Review of a nanobody against a DUF433 domain-containing protein

The nanobody covers a largely helical surface of a DUF433 domain-containing protein from Chloroflexota. Tyrosine, methionine and leucine form a hydrophobic patch there, alongside loops bearing threonine, arginine and histidine and a helical stretch rich in charged residues.

Target sequence: MSAPAIAGYRYITSVPEISGGRPIIRGTRTPVKTIVGYYKMGLSVEEILEGLPHLTPAQVYEALSYYHDHQAEIERDIEESRVERLIERYGLEVTADGRIVAQEDRES

Starting nanobody: QLQLVESGGGLVQAGGSLRLSCTASGFTFYMGWFRQGPGKEREFVASIDAPGFDMNYADSVKGRFTISRDNAKNTLYLQMNSLKSEDTAVYYCAASKVYLERPMYSESDFAYWGKGTRVTVSS

Here is the predicted structure of the unmutated complex.
């Protein structure tokens, strides 16, 4: 995949097939939200790189820069990922009006 | 030297529930549960990355088991519901200090292991 980088960034792109089109590090499958997740847990860039050794410091710093300029977007990506996990794991449904409910066949 | 200590194993009736815990002595980027039943090879059960964005389950436990972690306590959990006799096994906590860009479900993906906790499901 050689999708162009997002304007103003060297290493950030999005492609529909990876992370649902969420921002990723160009040339990898690593979403920006993943790097931000470790950052929010208090890890330093050096600690992040120990766990994601396929990345460079420049890529990690740019992902964090992207996050600080697009906080609402990335926070939504994180929240959506959390909800998607719960839906898949617990057998929840999303109704036509967007509410999340337990599947009726799980009960009772 | 990362150490993993499992707890929460025990005897439970079929259809029951049990929650396993695993406390790590330090931060881990990826953790998982494996199990070894009597006379069987150790098999993958579930895995989770540190932020909780990448979770994987063996087909035999999907819908019944939930993996989670509390990073403030360096603790991994496995909530096991609707237990079956086939779930009888020694359950092992496993960890890696790296995250690969692929699902981590093989024993070779995990460098650190606990001693295991025994779960017996009686009919």

All structures and outcomes here are computed, and none has been checked by experiment. Residues are numbered sequentially along each chain, without an antibody numbering scheme. Each step edits the current lead, initially the starting design.

Step 1. A50W enlarges a binder alanine that rests against target Y38 and M41. With this edit, affinity is predicted to decrease. The variant has no reliably modelled placement, so the idea that tryptophan is too large for this spot remains an inference.

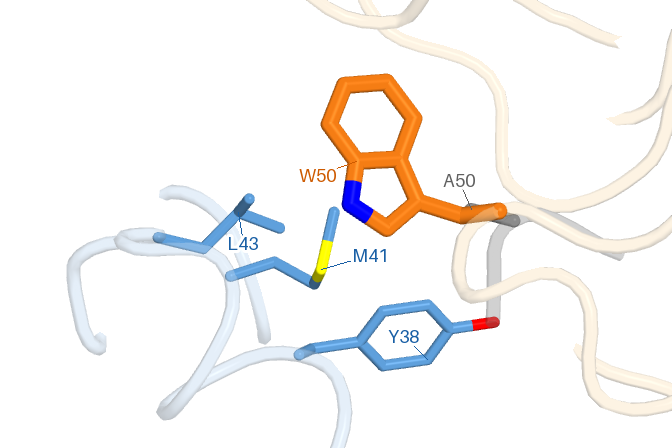
A50W beside target Y38, M41 and L43, with the old side chain gray, the new one orange and target residues blue. Only one of the repeated predictions is pictured each time, with dashes for its possible hydrogen bonds; some don't hold up in repeat predictions, and the text doesn't count them.

Step 2. F53L replaces a binder ring that touches target T34, I78 and S81. Predicted affinity stays about level, and the lead is unchanged. Leucine meets target I78 and R82, while binder K62 gains a salt bridge to target E88. A fairly large aliphatic side chain seems able to stand in for the ring.

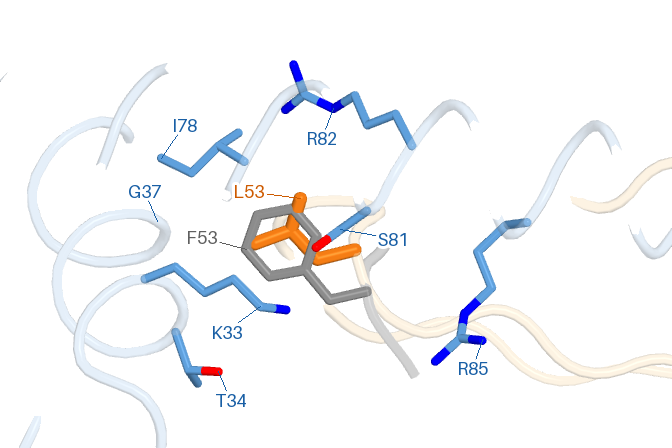
F53L with target T34, I78, S81 and R82.

Step 3. E101L removes a binder glutamate that lies against target R29 and H54 and hydrogen-bonds to T30, H54 and the R29 backbone. Modelled binding trails that of the current lead. No dependable pose emerges, but leucine's side chain cannot form those hydrogen bonds, which is a likely cost.

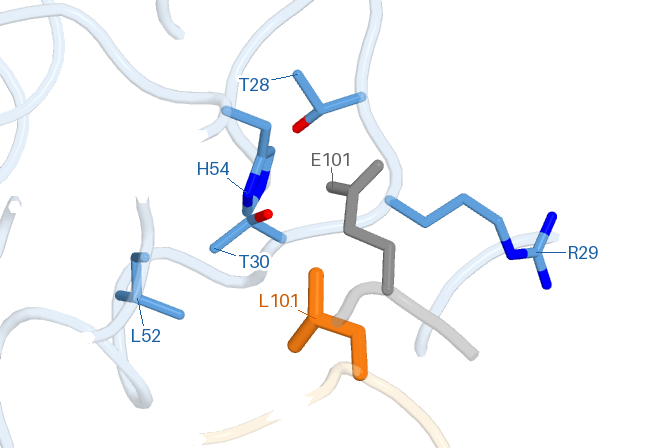
E101L with target R29, T30 and H54.

Step 4. D49E lengthens a binder aspartate that only grazes target Y38. Affinity is expected to stay roughly put, and the edit is not kept. Glutamate grazes the same tyrosine. Binder F53 gains target R82, while binder G52, M55 and T66 lose their contacts with target R85 or R89, apparently with little net effect.

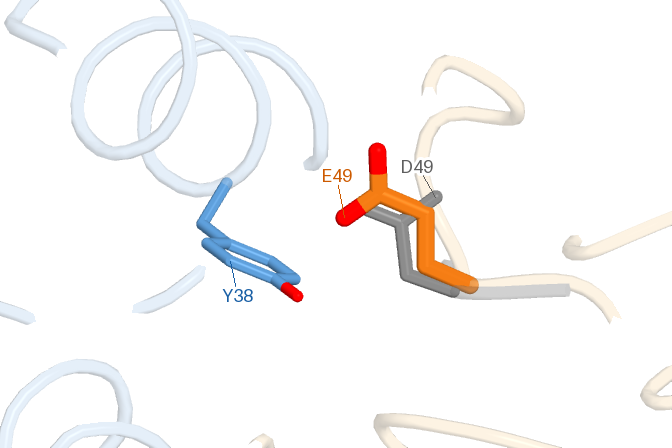
D49E beside target Y38.

Step 5. E101D shortens the binder glutamate bonded to target R29, T30 and H54. Predicted affinity rises sharply, and this variant becomes the current lead. Aspartate hydrogen-bonds to the backbones of target R29 and T30 and to the T30 side chain, and it touches T28, R29 and H54, though the bond to H54 is gone. The shorter reach probably seats the carboxylate more snugly against this loop.

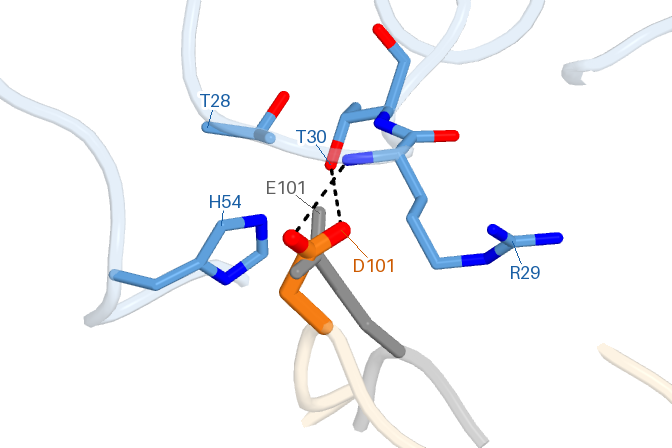
E101D with target T28, R29, T30 and H54.

Step 6. G52H adds a side chain to a binder glycine whose backbone hydrogen-bonds to target R85. Computed binding falls far behind the current lead's. There is no trustworthy pose to inspect. Histidine may lack room, or the binder loop may need a backbone shape that favors glycine.

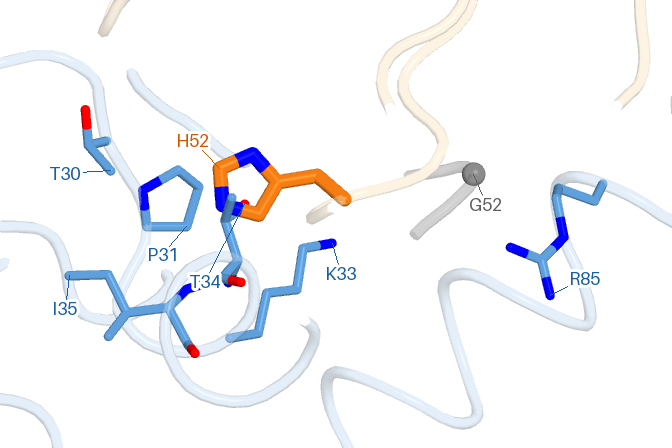
G52H overlaid on the lead's pose, with target K33, T34 and R85.

Step 7. F53W enlarges the binder ring that now sits against target K33, T34, I78 and S81. With tryptophan, affinity is expected to decrease. It trades target T34 for G37 and keeps the other neighbors, suggesting that the wider ring sits less comfortably between these helical segments.

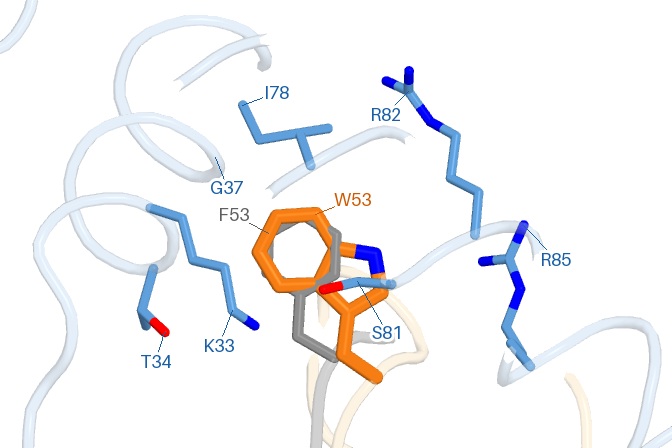
F53W with target K33, T34, G37, I78 and S81.

Step 8. Y99F takes the hydroxyl off a binder tyrosine that touches target L52 and shares a backbone-to-backbone hydrogen bond with target G51. Predicted affinity holds about level, so the lead stands. Phenylalanine preserves both interactions, which implies that the hydroxyl contributes little.

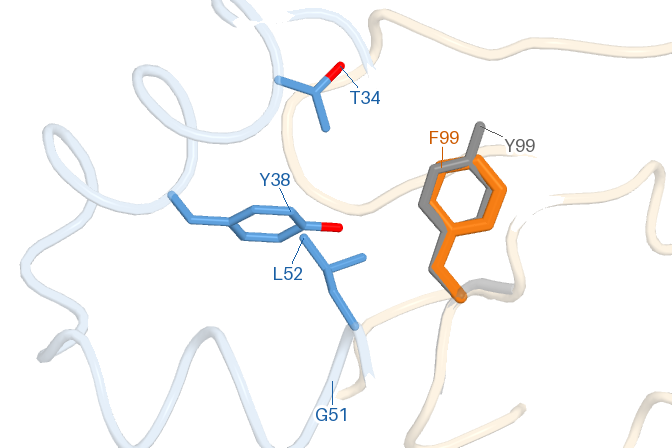
Y99F with target Y38, G51 and L52.

Step 9. F53V puts a small, branched side chain in place of the binder ring contacting target K33, T34, I78 and S81. Modelled binding is weaker than the current lead's. Valine reaches the same residues, and binder F29 and P51 gain target L52 and M41 respectively. The contacts do not explain the loss, though valine may fill the space less fully.

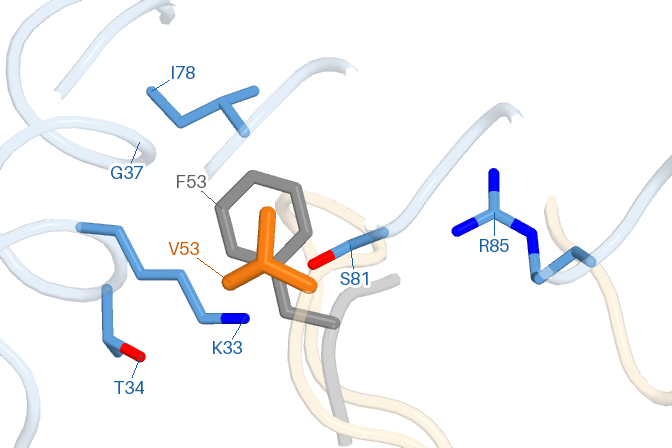
F53V with target K33, T34, I78 and S81.

Step 10. P51E replaces a binder proline lying against target G37 and Y38. With this edit, affinity is predicted to drop steeply. Glutamate keeps those neighbors and adds target M41 and a backbone hydrogen bond to target R85. Binder D49 gains a bond to target Y38, but binder D101 loses its bond to the target T30 backbone. Losing proline's rigidity, or placing charge on a hydrophobic patch, may outweigh the additions.

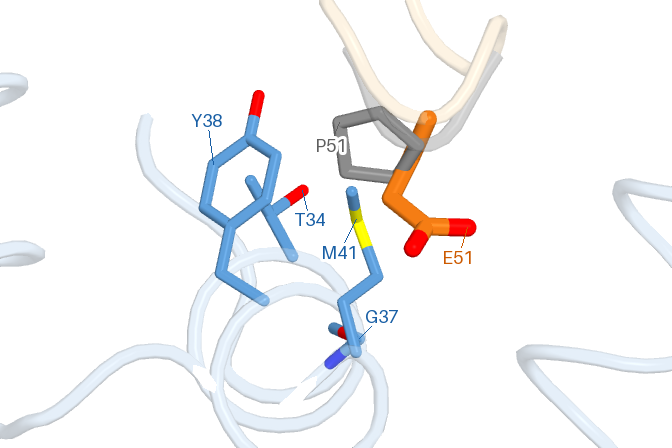
P51E with target G37, Y38 and M41.

Step 11. D101H exchanges the binder aspartate bonded to target R29 and T30 for an imidazole. Computed affinity falls far below that of the current lead. Histidine keeps the bond to the target R29 backbone and touches R29, T30 and H54, but loses T28 and the hydrogen bonding to T30. The ring probably cannot reproduce the carboxylate's charge and geometry.

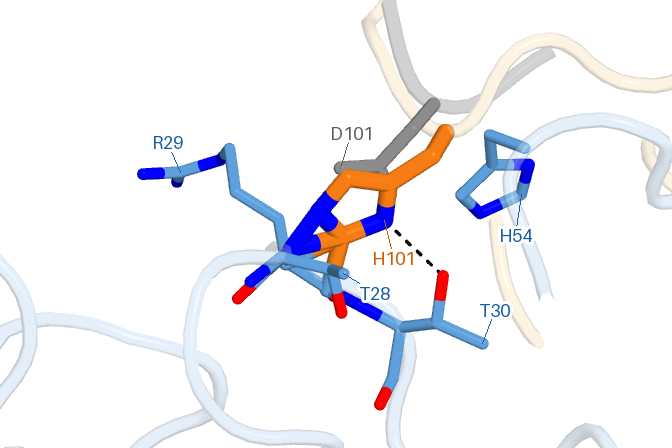
D101H with target T28, R29, T30 and H54.

Step 12. D49S makes a small, neutral residue of the binder aspartate that now brushes target T34 and Y38. Predicted binding surpasses the current lead's, and the edit is carried forward with E101D. Serine itself only skims target Y38. Elsewhere, binder F29 gains target I48, binder P51 gains target M41, and binder D54 hydrogen-bonds to target T34 as binder F53 leaves it. The benefit looks indirect, perhaps from letting neighboring residues settle.

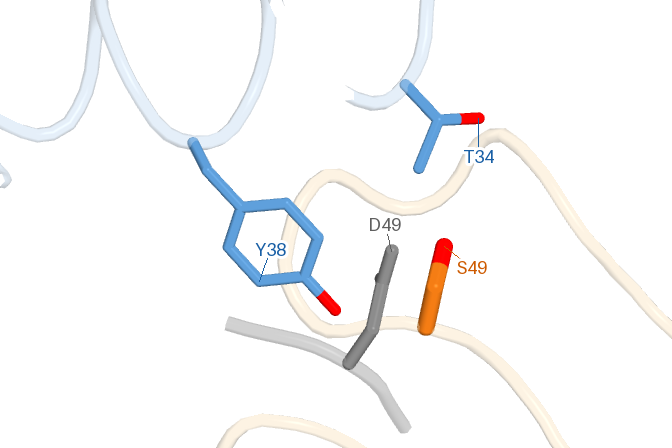
D49S beside target T34 and Y38.

Step 13. F53W is now made alongside binder S49, where the phenylalanine contacts target K33, I78 and S81. Affinity is again expected to decrease. Tryptophan adds target G37, while binder D54 loses its packing against target T34. The same outcome in two backgrounds supports a size limit here.

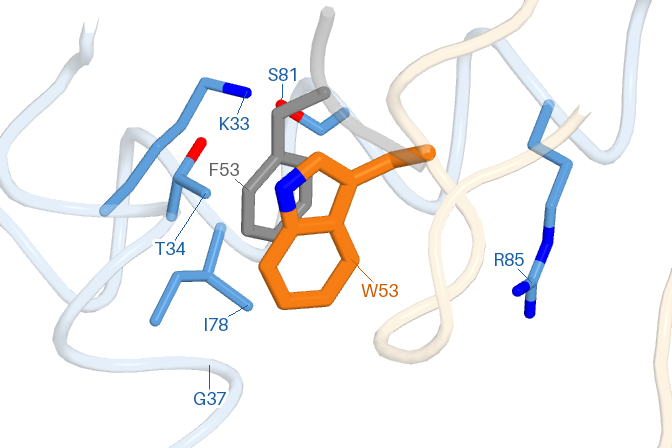
F53W with target K33, G37, I78 and S81.

Step 14. D101R reverses the charge of the binder aspartate nestled against target T28, R29, T30 and H54. Predicted affinity falls sharply, and the variant cannot be placed with confidence. A long, positive side chain plausibly suits neither the loop's hydrogen-bond donors nor the nearby target R29.

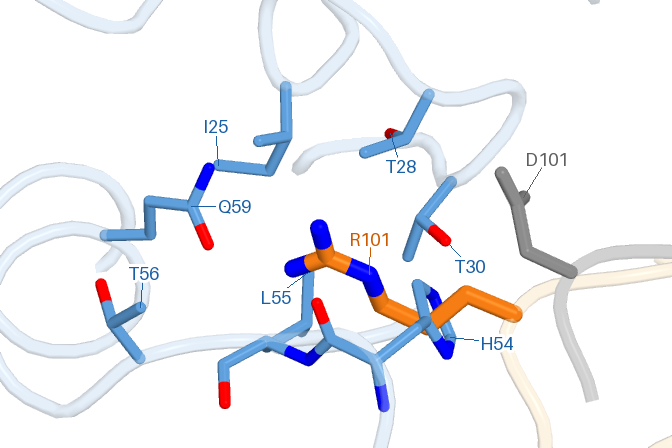
D101R overlaid on the lead's pose, with target T28, T30 and H54.

Step 15. Y99Q substitutes an amide for the binder ring that now touches target T34 and L52, at the position backbone-bonded to target G51. Modelled binding exceeds the current lead's, and the edit is kept. Glutamine retains target G51 and L52 and adds a hydrogen bond to target Y38, a likely source of the gain. Binder F53 also gains target T34 and G37, while binder F29 lets go of target I48 and binder D54 of target T34.

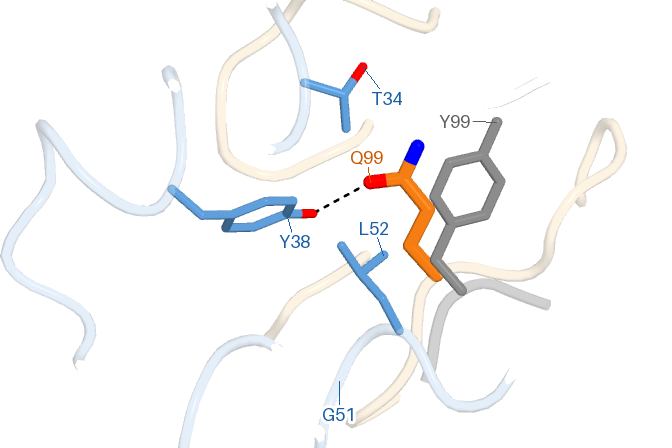
Y99Q with target T34, Y38, G51 and L52.

Step 16. S49R puts a long, positive side chain where the binder serine skims target Y38. Affinity is predicted to decrease greatly, so serine stays. Arginine hardly engages that tyrosine either. Binder F29 gains target L52, but binder F29 and P51 lose their backbone hydrogen bonds to target Y38 and R85 respectively, and binder F53 loses target G37. Arginine probably displaces its neighbors.

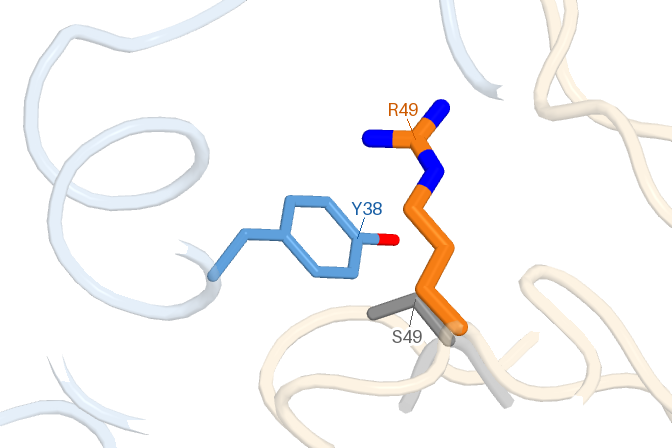
S49R beside target Y38.

The highest-ranked design combines D49S, Y99Q and E101D. Its interface is modelled with confidence, and its predicted binding is far better than the starting design's.

Final nanobody: QLQLVESGGGLVQAGGSLRLSCTASGFTFYMGWFRQGPGKEREFVASISAPGFDMNYADSVKGRFTISRDNAKNTLYLQMNSLKSEDTAVYYCAASKVQLDRPMYSESDFAYWGKGTRVTVSS

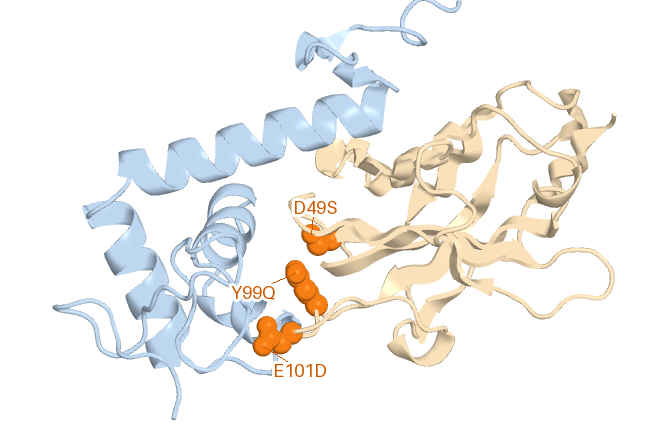
The whole final complex, with the target pale blue, the binder pale orange and the side chains changed by D49S, Y99Q and E101D as orange spheres.

The predictions favor a short carboxylate at binder position 101, hydrogen-bonded to the target loop at R29 and T30. Aspartate ranks far above glutamate, and leucine, histidine and arginine are best avoided. At binder 99 they favor glutamine, which reaches target Y38 while keeping the backbone bond to target G51. Binder 53 suits a fairly large hydrophobic side chain against target I78: phenylalanine serves, leucine is comparable in the starting background, and valine and tryptophan rank lower.

The patch around target Y38, M41 and L43 is covered by binder F27, F29, A50 and P51, although those two phenylalanines are untested. The predictions favor keeping binder positions 49 to 52 compact, as serine, alanine, proline and glycine, and avoiding arginine at 49, bulky rings at 50 or 52, and glutamate at 51.